# Substitutions in a minibinder against a plant bHLH ACT-like domain protein

Target, a plant bHLH transcription factor ACT-like domain-containing protein from the NPAAA clade: MDDTTILDKAKDYVENLQERVKELEQESGSNINMCNNKRTQNVNSNEYSCGTDDNLPVVQAKVLQREVLVIIYCEKQNGVILKILTHLENLHLSVVNSSVLQFGKSNLNITIVAQMGDGYKITVDELVKTLRLVISTQ

Starting binder, 83 residues: SSEIEREIDEIIRRFFRVTESVVETGDLEEAERELESILSQIGRLLSSLRKAGLEDSSPYSILEYLYQSISNFLSFVREARNN

Folding the sequences together gives this model.
């Protein structure tokens, strides 16, 4: 595959991504920060998901040192990122890093690292259960 | 779909698998190695796009975002390994 063919494919990819970003910005309707880079980007990937809709949301968490790693795979829905972040703040978890990546047309991969604050009192199992409820309530 | 689009999709999948593995097994050495491999892959893609004059393109911006996000996670993994 030569350089000319690669360039043509890159141009097509760029055009498709621009359309997808516009769709996501319209759907979100908000300027939720996705990372410290200050770019609102969603990467279009394959349309298949890692699991069926009956398996969503997937919520997992682990405590490492004084931080909590939270991973979420869920259907895209209006305000879900804000719900997750608000829930974590209410539990006294201060988000240090987050990434929100679109996977397929309808799913999000969310990774959050949060610092435990003095008021954080629940177990990882309780955190996971309450996050599932927050995401599923709509 | 384009070749760069497929590479980006694979990077996202690899990254999420690493995060799942950290939660499931706690194997931070394996996670660090895989994250370093993913960052090397992104670096090569960024270099290729620079040589093609596509630094202002959306794939380039997406790869920069991924590089930063995965680097932040690698720092978290390294800190957790060192206690």

The site lay mainly on the target's β-strands, where nonpolar L64, L69, I71, L101, F103 and V113 sat among polar residues such as Q60, K62, E67, N97 and T111. The starting binder faced it with helices 1 and 3.

All structures and binding outcomes here were computed, and none was measured. Each candidate was compared with the template, the best design up to that point.

## 1. E5P+N72D

E5P+N72D scored far below the template, the starting design. Binder E5 in helix 1 had made no stable contact, while N72 in helix 3 had rested against target N97. The candidate could not be placed reliably. Proline can disrupt a helix and aspartate added charge at the interface, so either may have been responsible.

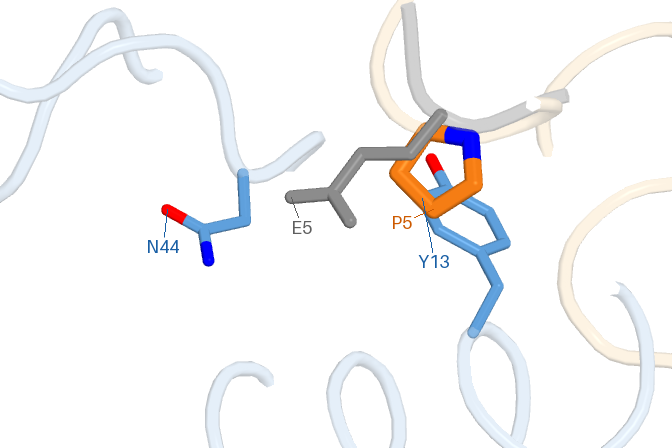
E5P overlaid on the template's pose with target Y13 and N44, showing the old side chain in gray, the new in orange and target residues in blue. Only one of the repeated predictions is pictured each time, with dashes for its possible hydrogen bonds; the text follows the consensus of the predictions, so the two can differ.

## 2. F73L

F73L was inferior by the score. In helix 3, the binder's phenylalanine had covered target L69, T111 and V113, and with leucine no dependable pose emerged. The smaller side chain probably could not span that patch.

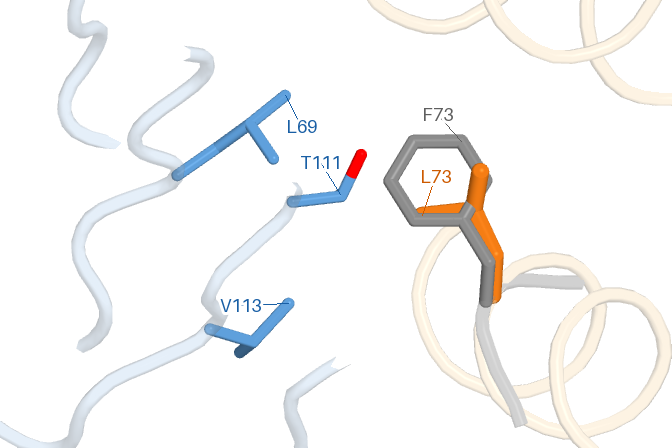
F73L overlaid on the template's pose with target L69, T111 and V113.

## 3. I12K

I12K was predicted to boost binding greatly and became the template. The helix 1 isoleucine had touched target V43, L101 and F103. Lysine kept the last two and added a hydrogen bond to the backbone of target Q102, plausibly because its long stem can lie on nonpolar surface while its tip reaches a carbonyl. The pose also shifted, bringing binder S58 against target E27 and binder I62 against target L24, so the gain may not have been purely local.

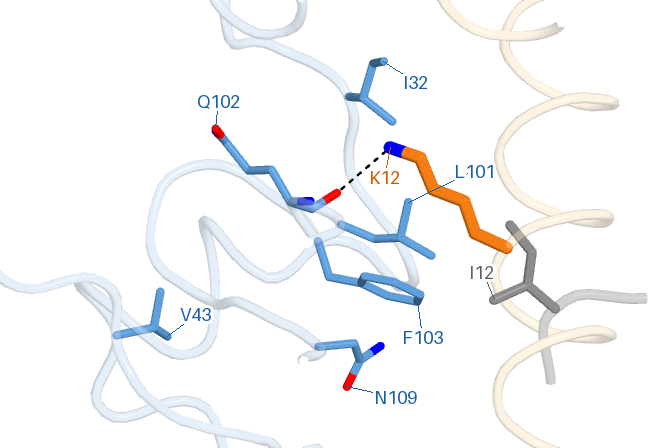
I12K with target I32, V43, L101, Q102, F103 and N109.

## 4. V22I+N83T

V22I+N83T scored below the template. Binder position 22 in helix 1 still met target L69, and position 83 at the chain's end still met target Q65. These unchanged contacts did not explain the decline.

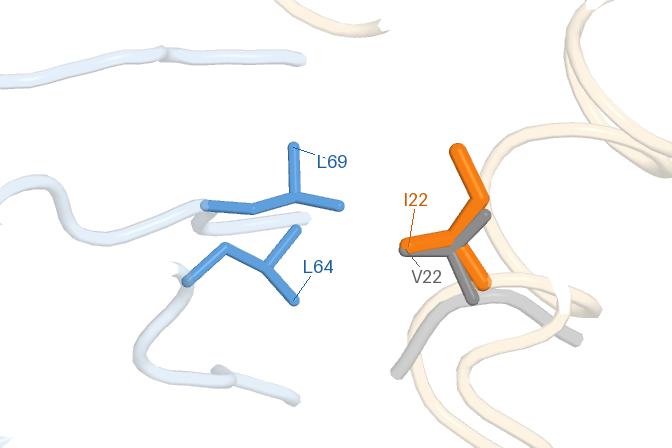
V22I with target L64 and L69.

## 5. V23W

V23W was far inferior by the score. The helix 1 valine had nestled among target Q60, K62, L69 and I71. Tryptophan kept Q60 and I71 and hydrogen-bonded to the backbone of target A61, while its own backbone bonded to K62. However, it lost L69, and binder E20 traded target I71 for Y48. The large ring seemed to cost more in nonpolar fit than the new bonds repaid.

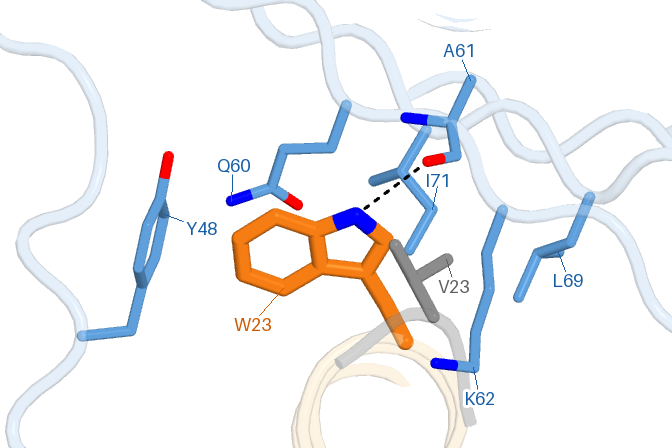
V23W with target Y48, Q60, A61, K62, L69 and I71.

## 6. Q68V+F76Y

Q68V+F76Y, both in helix 3, was predicted to diminish binding sharply. Binder position 68 had no lasting contact before or after, and Y76 met the same target residues as F76: L64, E67, L69 and V113. The contacts left the loss unexplained, though a hydroxyl on a largely nonpolar patch or valine's low helix propensity could have contributed.

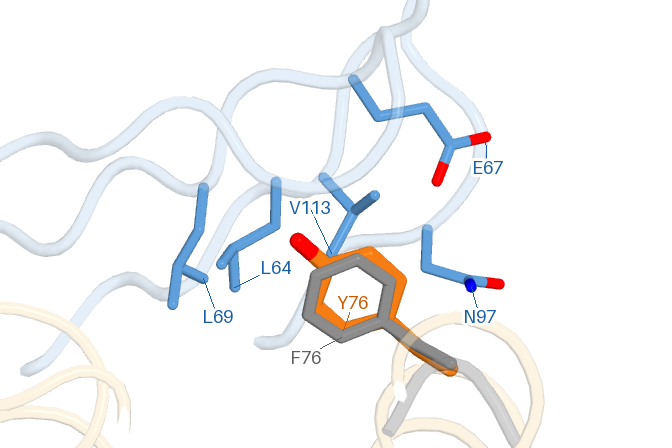
F76Y with target L64, E67, L69, N97 and V113.

## 7. K12N

K12N scored below the template. Asparagine retained lysine's contacts with target L101 and F103 and the bond to the Q102 backbone, but the pose moved. Binder R13 gained target F103 and binder F16 gained target Y73, while binder N72 left target N97 and binder E79 drew away from the like-charged target E67. The hydrogen bond alone was apparently insufficient, and lysine's length or charge may have mattered too.

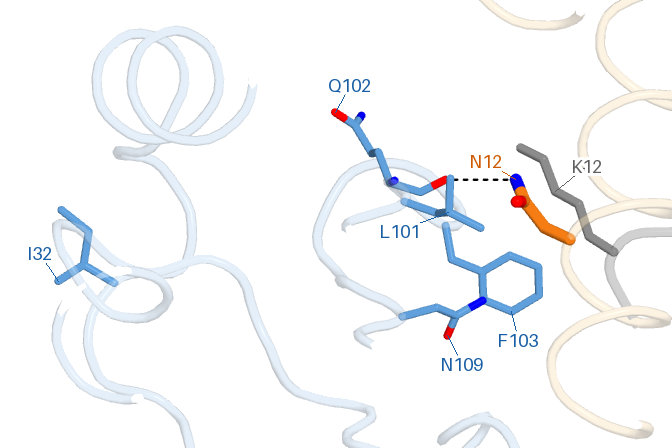
K12N with target I32, L101, Q102, F103 and N109.

## 8. E20R+I62L

E20R+I62L was superior by the score, and both substitutions entered the template. In helix 1, arginine kept glutamate's contact with target I71 and added a hydrogen bond to target Q60, which suited its long stem and donor-rich tip. In helix 3, I62 had leaned on target L24, whereas L62 only grazed target E27. Binder F16 also gained target F103. Neither substitution was tried alone, so the credit could not be divided.

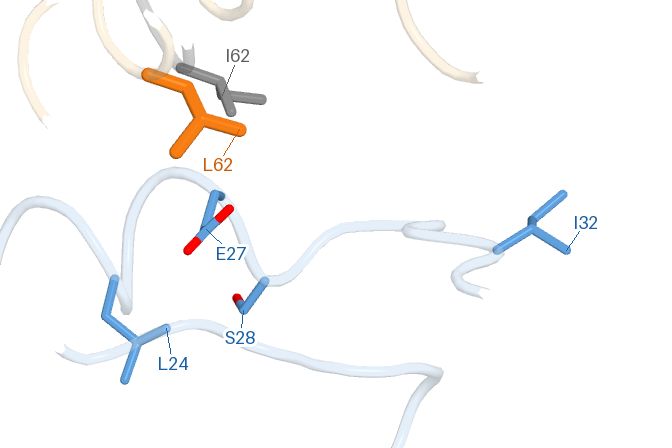
I62L with target L24, E27, S28 and I32.

## 9. R20E+V22T

R20E+V22T scored far below the template. Back as glutamate, binder position 20 lost its bond to target Q60 and only brushed Q60 and I71. T22 still touched target L69, but brought a hydroxyl to a nonpolar contact. Both changes were plausible causes.

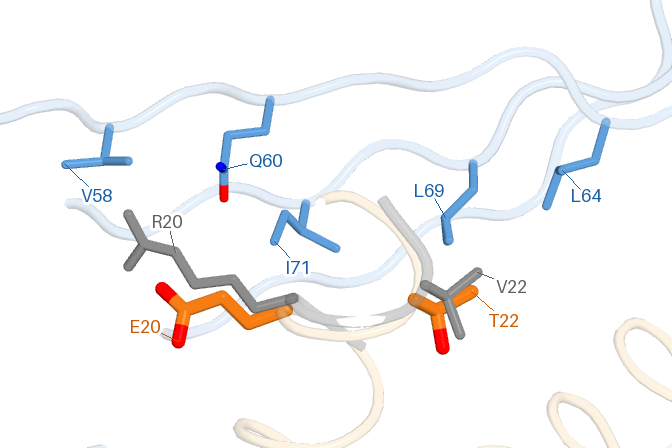
R20E+V22T with target V58, Q60, L64, L69 and I71.

## 10. T19N

T19N was predicted to diminish binding. The helix 1 threonine had only skimmed target L69, I71 and T111. Asparagine settled against T111 and hydrogen-bonded to it, and binder Y65 gained target L17. The added contacts did not account for the drop, though burying an amide beside nonpolar residues may have been costly.

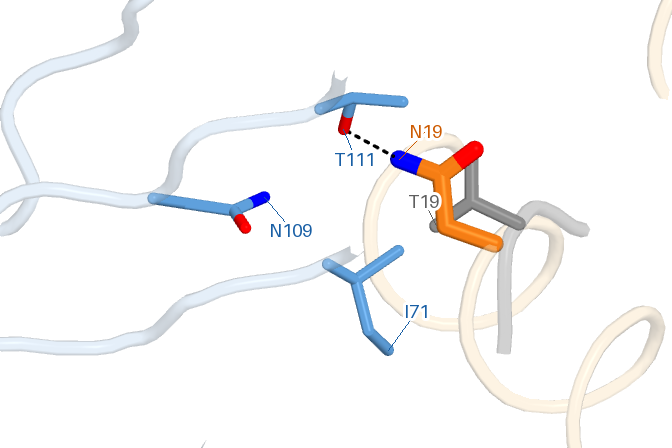
T19N with target I71, N109 and T111.

## 11. F15I

F15I was far inferior by the score. Isoleucine in helix 1 still touched target L101, as phenylalanine had, but binder Y65 lost L101 and binder F73 lost target T111. This suggested that the ring also supported helix 3 in its position against the target.

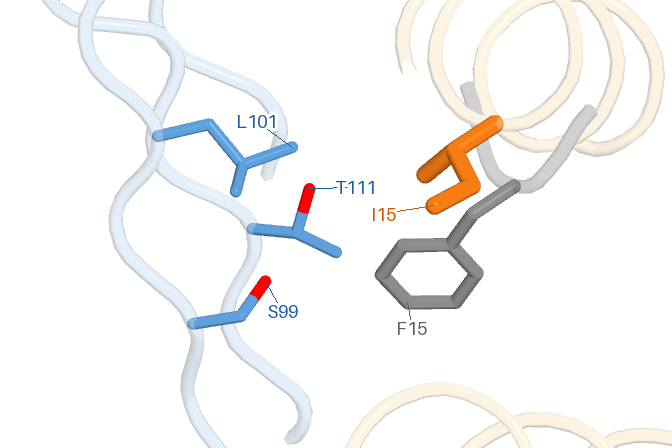
F15I with target S99, L101 and T111.

## 12. F76R

F76R scored below the template. Arginine formed a salt bridge with target E67 and kept V113, but gave up phenylalanine's contacts with L64 and L69. Binder V22 gained target L64, while binder F15, F16 and F73 lost target L101, F103 and T111, respectively. The charge pair apparently did not make up for the lost packing.

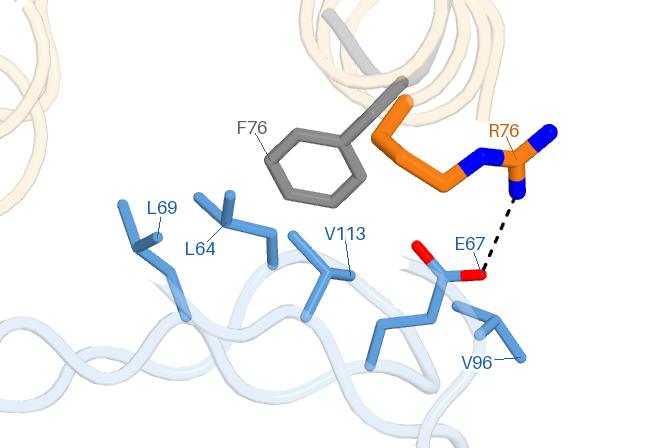
F76R with target L64, E67, L69, V96 and V113.

## 13. K12E+G26N

K12E+G26N was predicted to diminish binding greatly. Binder K12 had touched target F103 and bonded to the Q102 backbone, whereas E12 met only target L101, which binder Y65 lost. In the binder's loop, N26 pressed on target K62, which glycine had hardly reached. Glutamate's inability to donate to a carbonyl offered one explanation, but losing the flexible glycine was another.

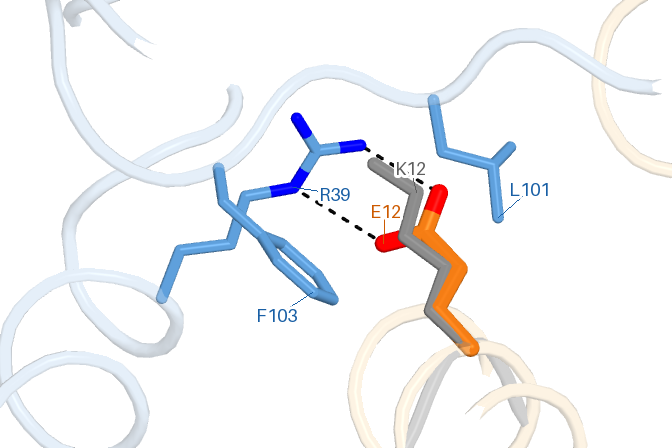
K12E with target R39, L101 and F103, with the old binder overlaid on the new pose.

## 14. G26L+Y65F

G26L+Y65F scored far below the template. Binder G26 had just grazed target K62, and Y65 in helix 3 had lain against target R20 and L101 while hydrogen-bonding to the V100 backbone. The candidate had no reliable placement. Phenylalanine lacked the hydroxyl for that bond and leucine may have strained the loop, but their effects were not separated.

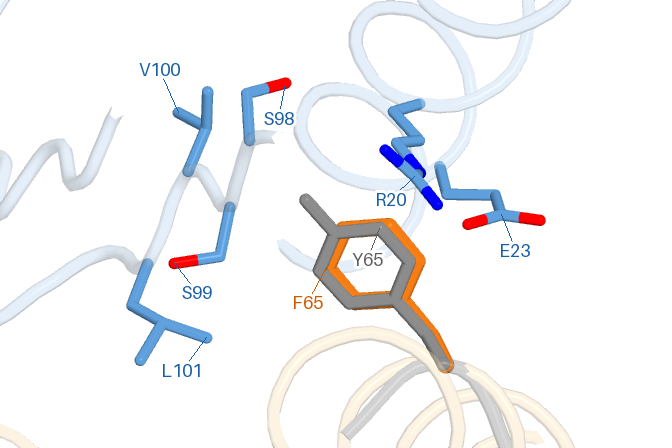
Y65F overlaid on the template's pose with target R20, E23, S98, S99, V100 and L101.

## 15. E24D

E24D scored about level with the template and was not kept. Aspartate in helix 1 hydrogen-bonded to target Q60, which glutamate had only brushed. A bond at this edge may have gained little over bonding to water.

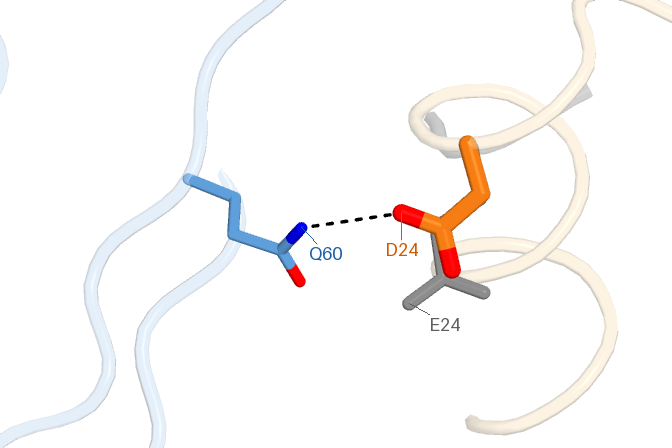
E24D with target Q60.

## 16. T19H+V22D

T19H+V22D was far inferior by the score. Binder T19 had lightly touched target L69, I71 and T111, and V22 had rested on L69. No trustworthy pose was found for the candidate. Histidine may have crowded the interface, or aspartate's charge may have been unwelcome against leucine.

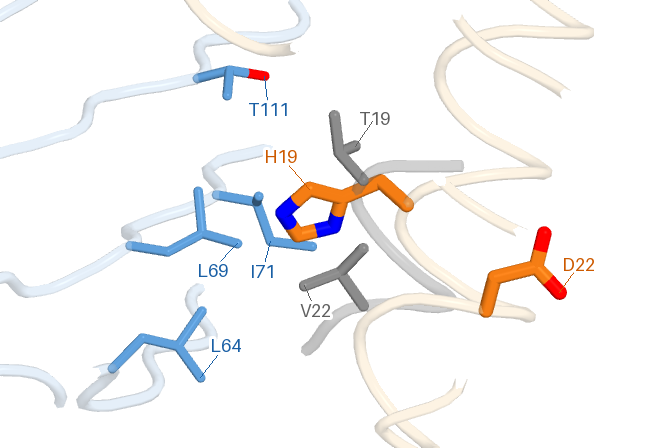
T19H+V22D overlaid on the template's pose with target L64, L69, I71 and T111.

## 17. E79R

E79R was predicted to boost binding and became the template. The helix 3 glutamate had no persistent contact, while arginine formed a salt bridge with target E67. Unlike F76R, it supplied this charge pair without sacrificing an aromatic side chain, which probably explained the difference.

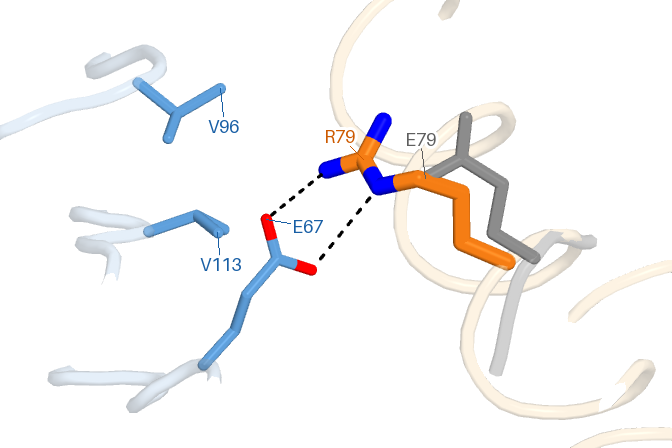
E79R with target E67, V96 and V113.

## Final design

The best design carried I12K+E20R+I62L+E79R: SSEIEREIDEIKRRFFRVTRSVVETGDLEEAERELESILSQIGRLLSSLRKAGLEDSSPYSLLEYLYQSISNFLSFVRRARNN

It scored far above the start, with a confidently predicted interface. In this model, binder R20 still lay against target I71, but the hydrogen bond to target Q60 came from binder E24.

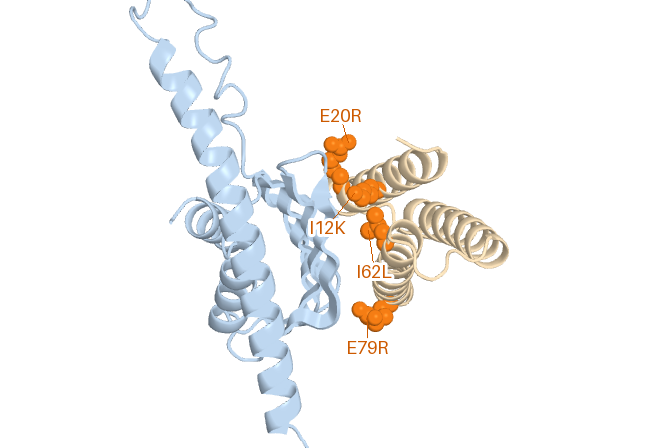
The final complex, with the target in pale blue, the binder in pale orange and side chains that differ from the start as orange spheres.

## What the target wants from a binder

The predictions favored an aromatic center: binder F15 on target L101, F16 on F103 and N109, F73 on L69, T111 and V113, and F76 on L64, L69 and V113. Binder Y65 and L66 also covered target L101, with Y65 bonding to the V100 backbone. Compact valines at binder positions 22 and 23 suited the surface around target L69.

Around this center, the models preferred long, positively charged side chains: binder K12 toward the target Q102 backbone and R79 toward target E67. Binder R20, beside target I71, was favored together with L62.

The predictions argued against aliphatic replacements for binder F15 or F73, arginine at 76, tryptophan at 23, and asparagine at 12 or 19. Polar residues at 22, glutamate at 12, tyrosine at 76 and replacements for G26 or Y65 also fared poorly, though only in pairs. New hydrogen bonds or salt bridges were not favored when they displaced nonpolar packing.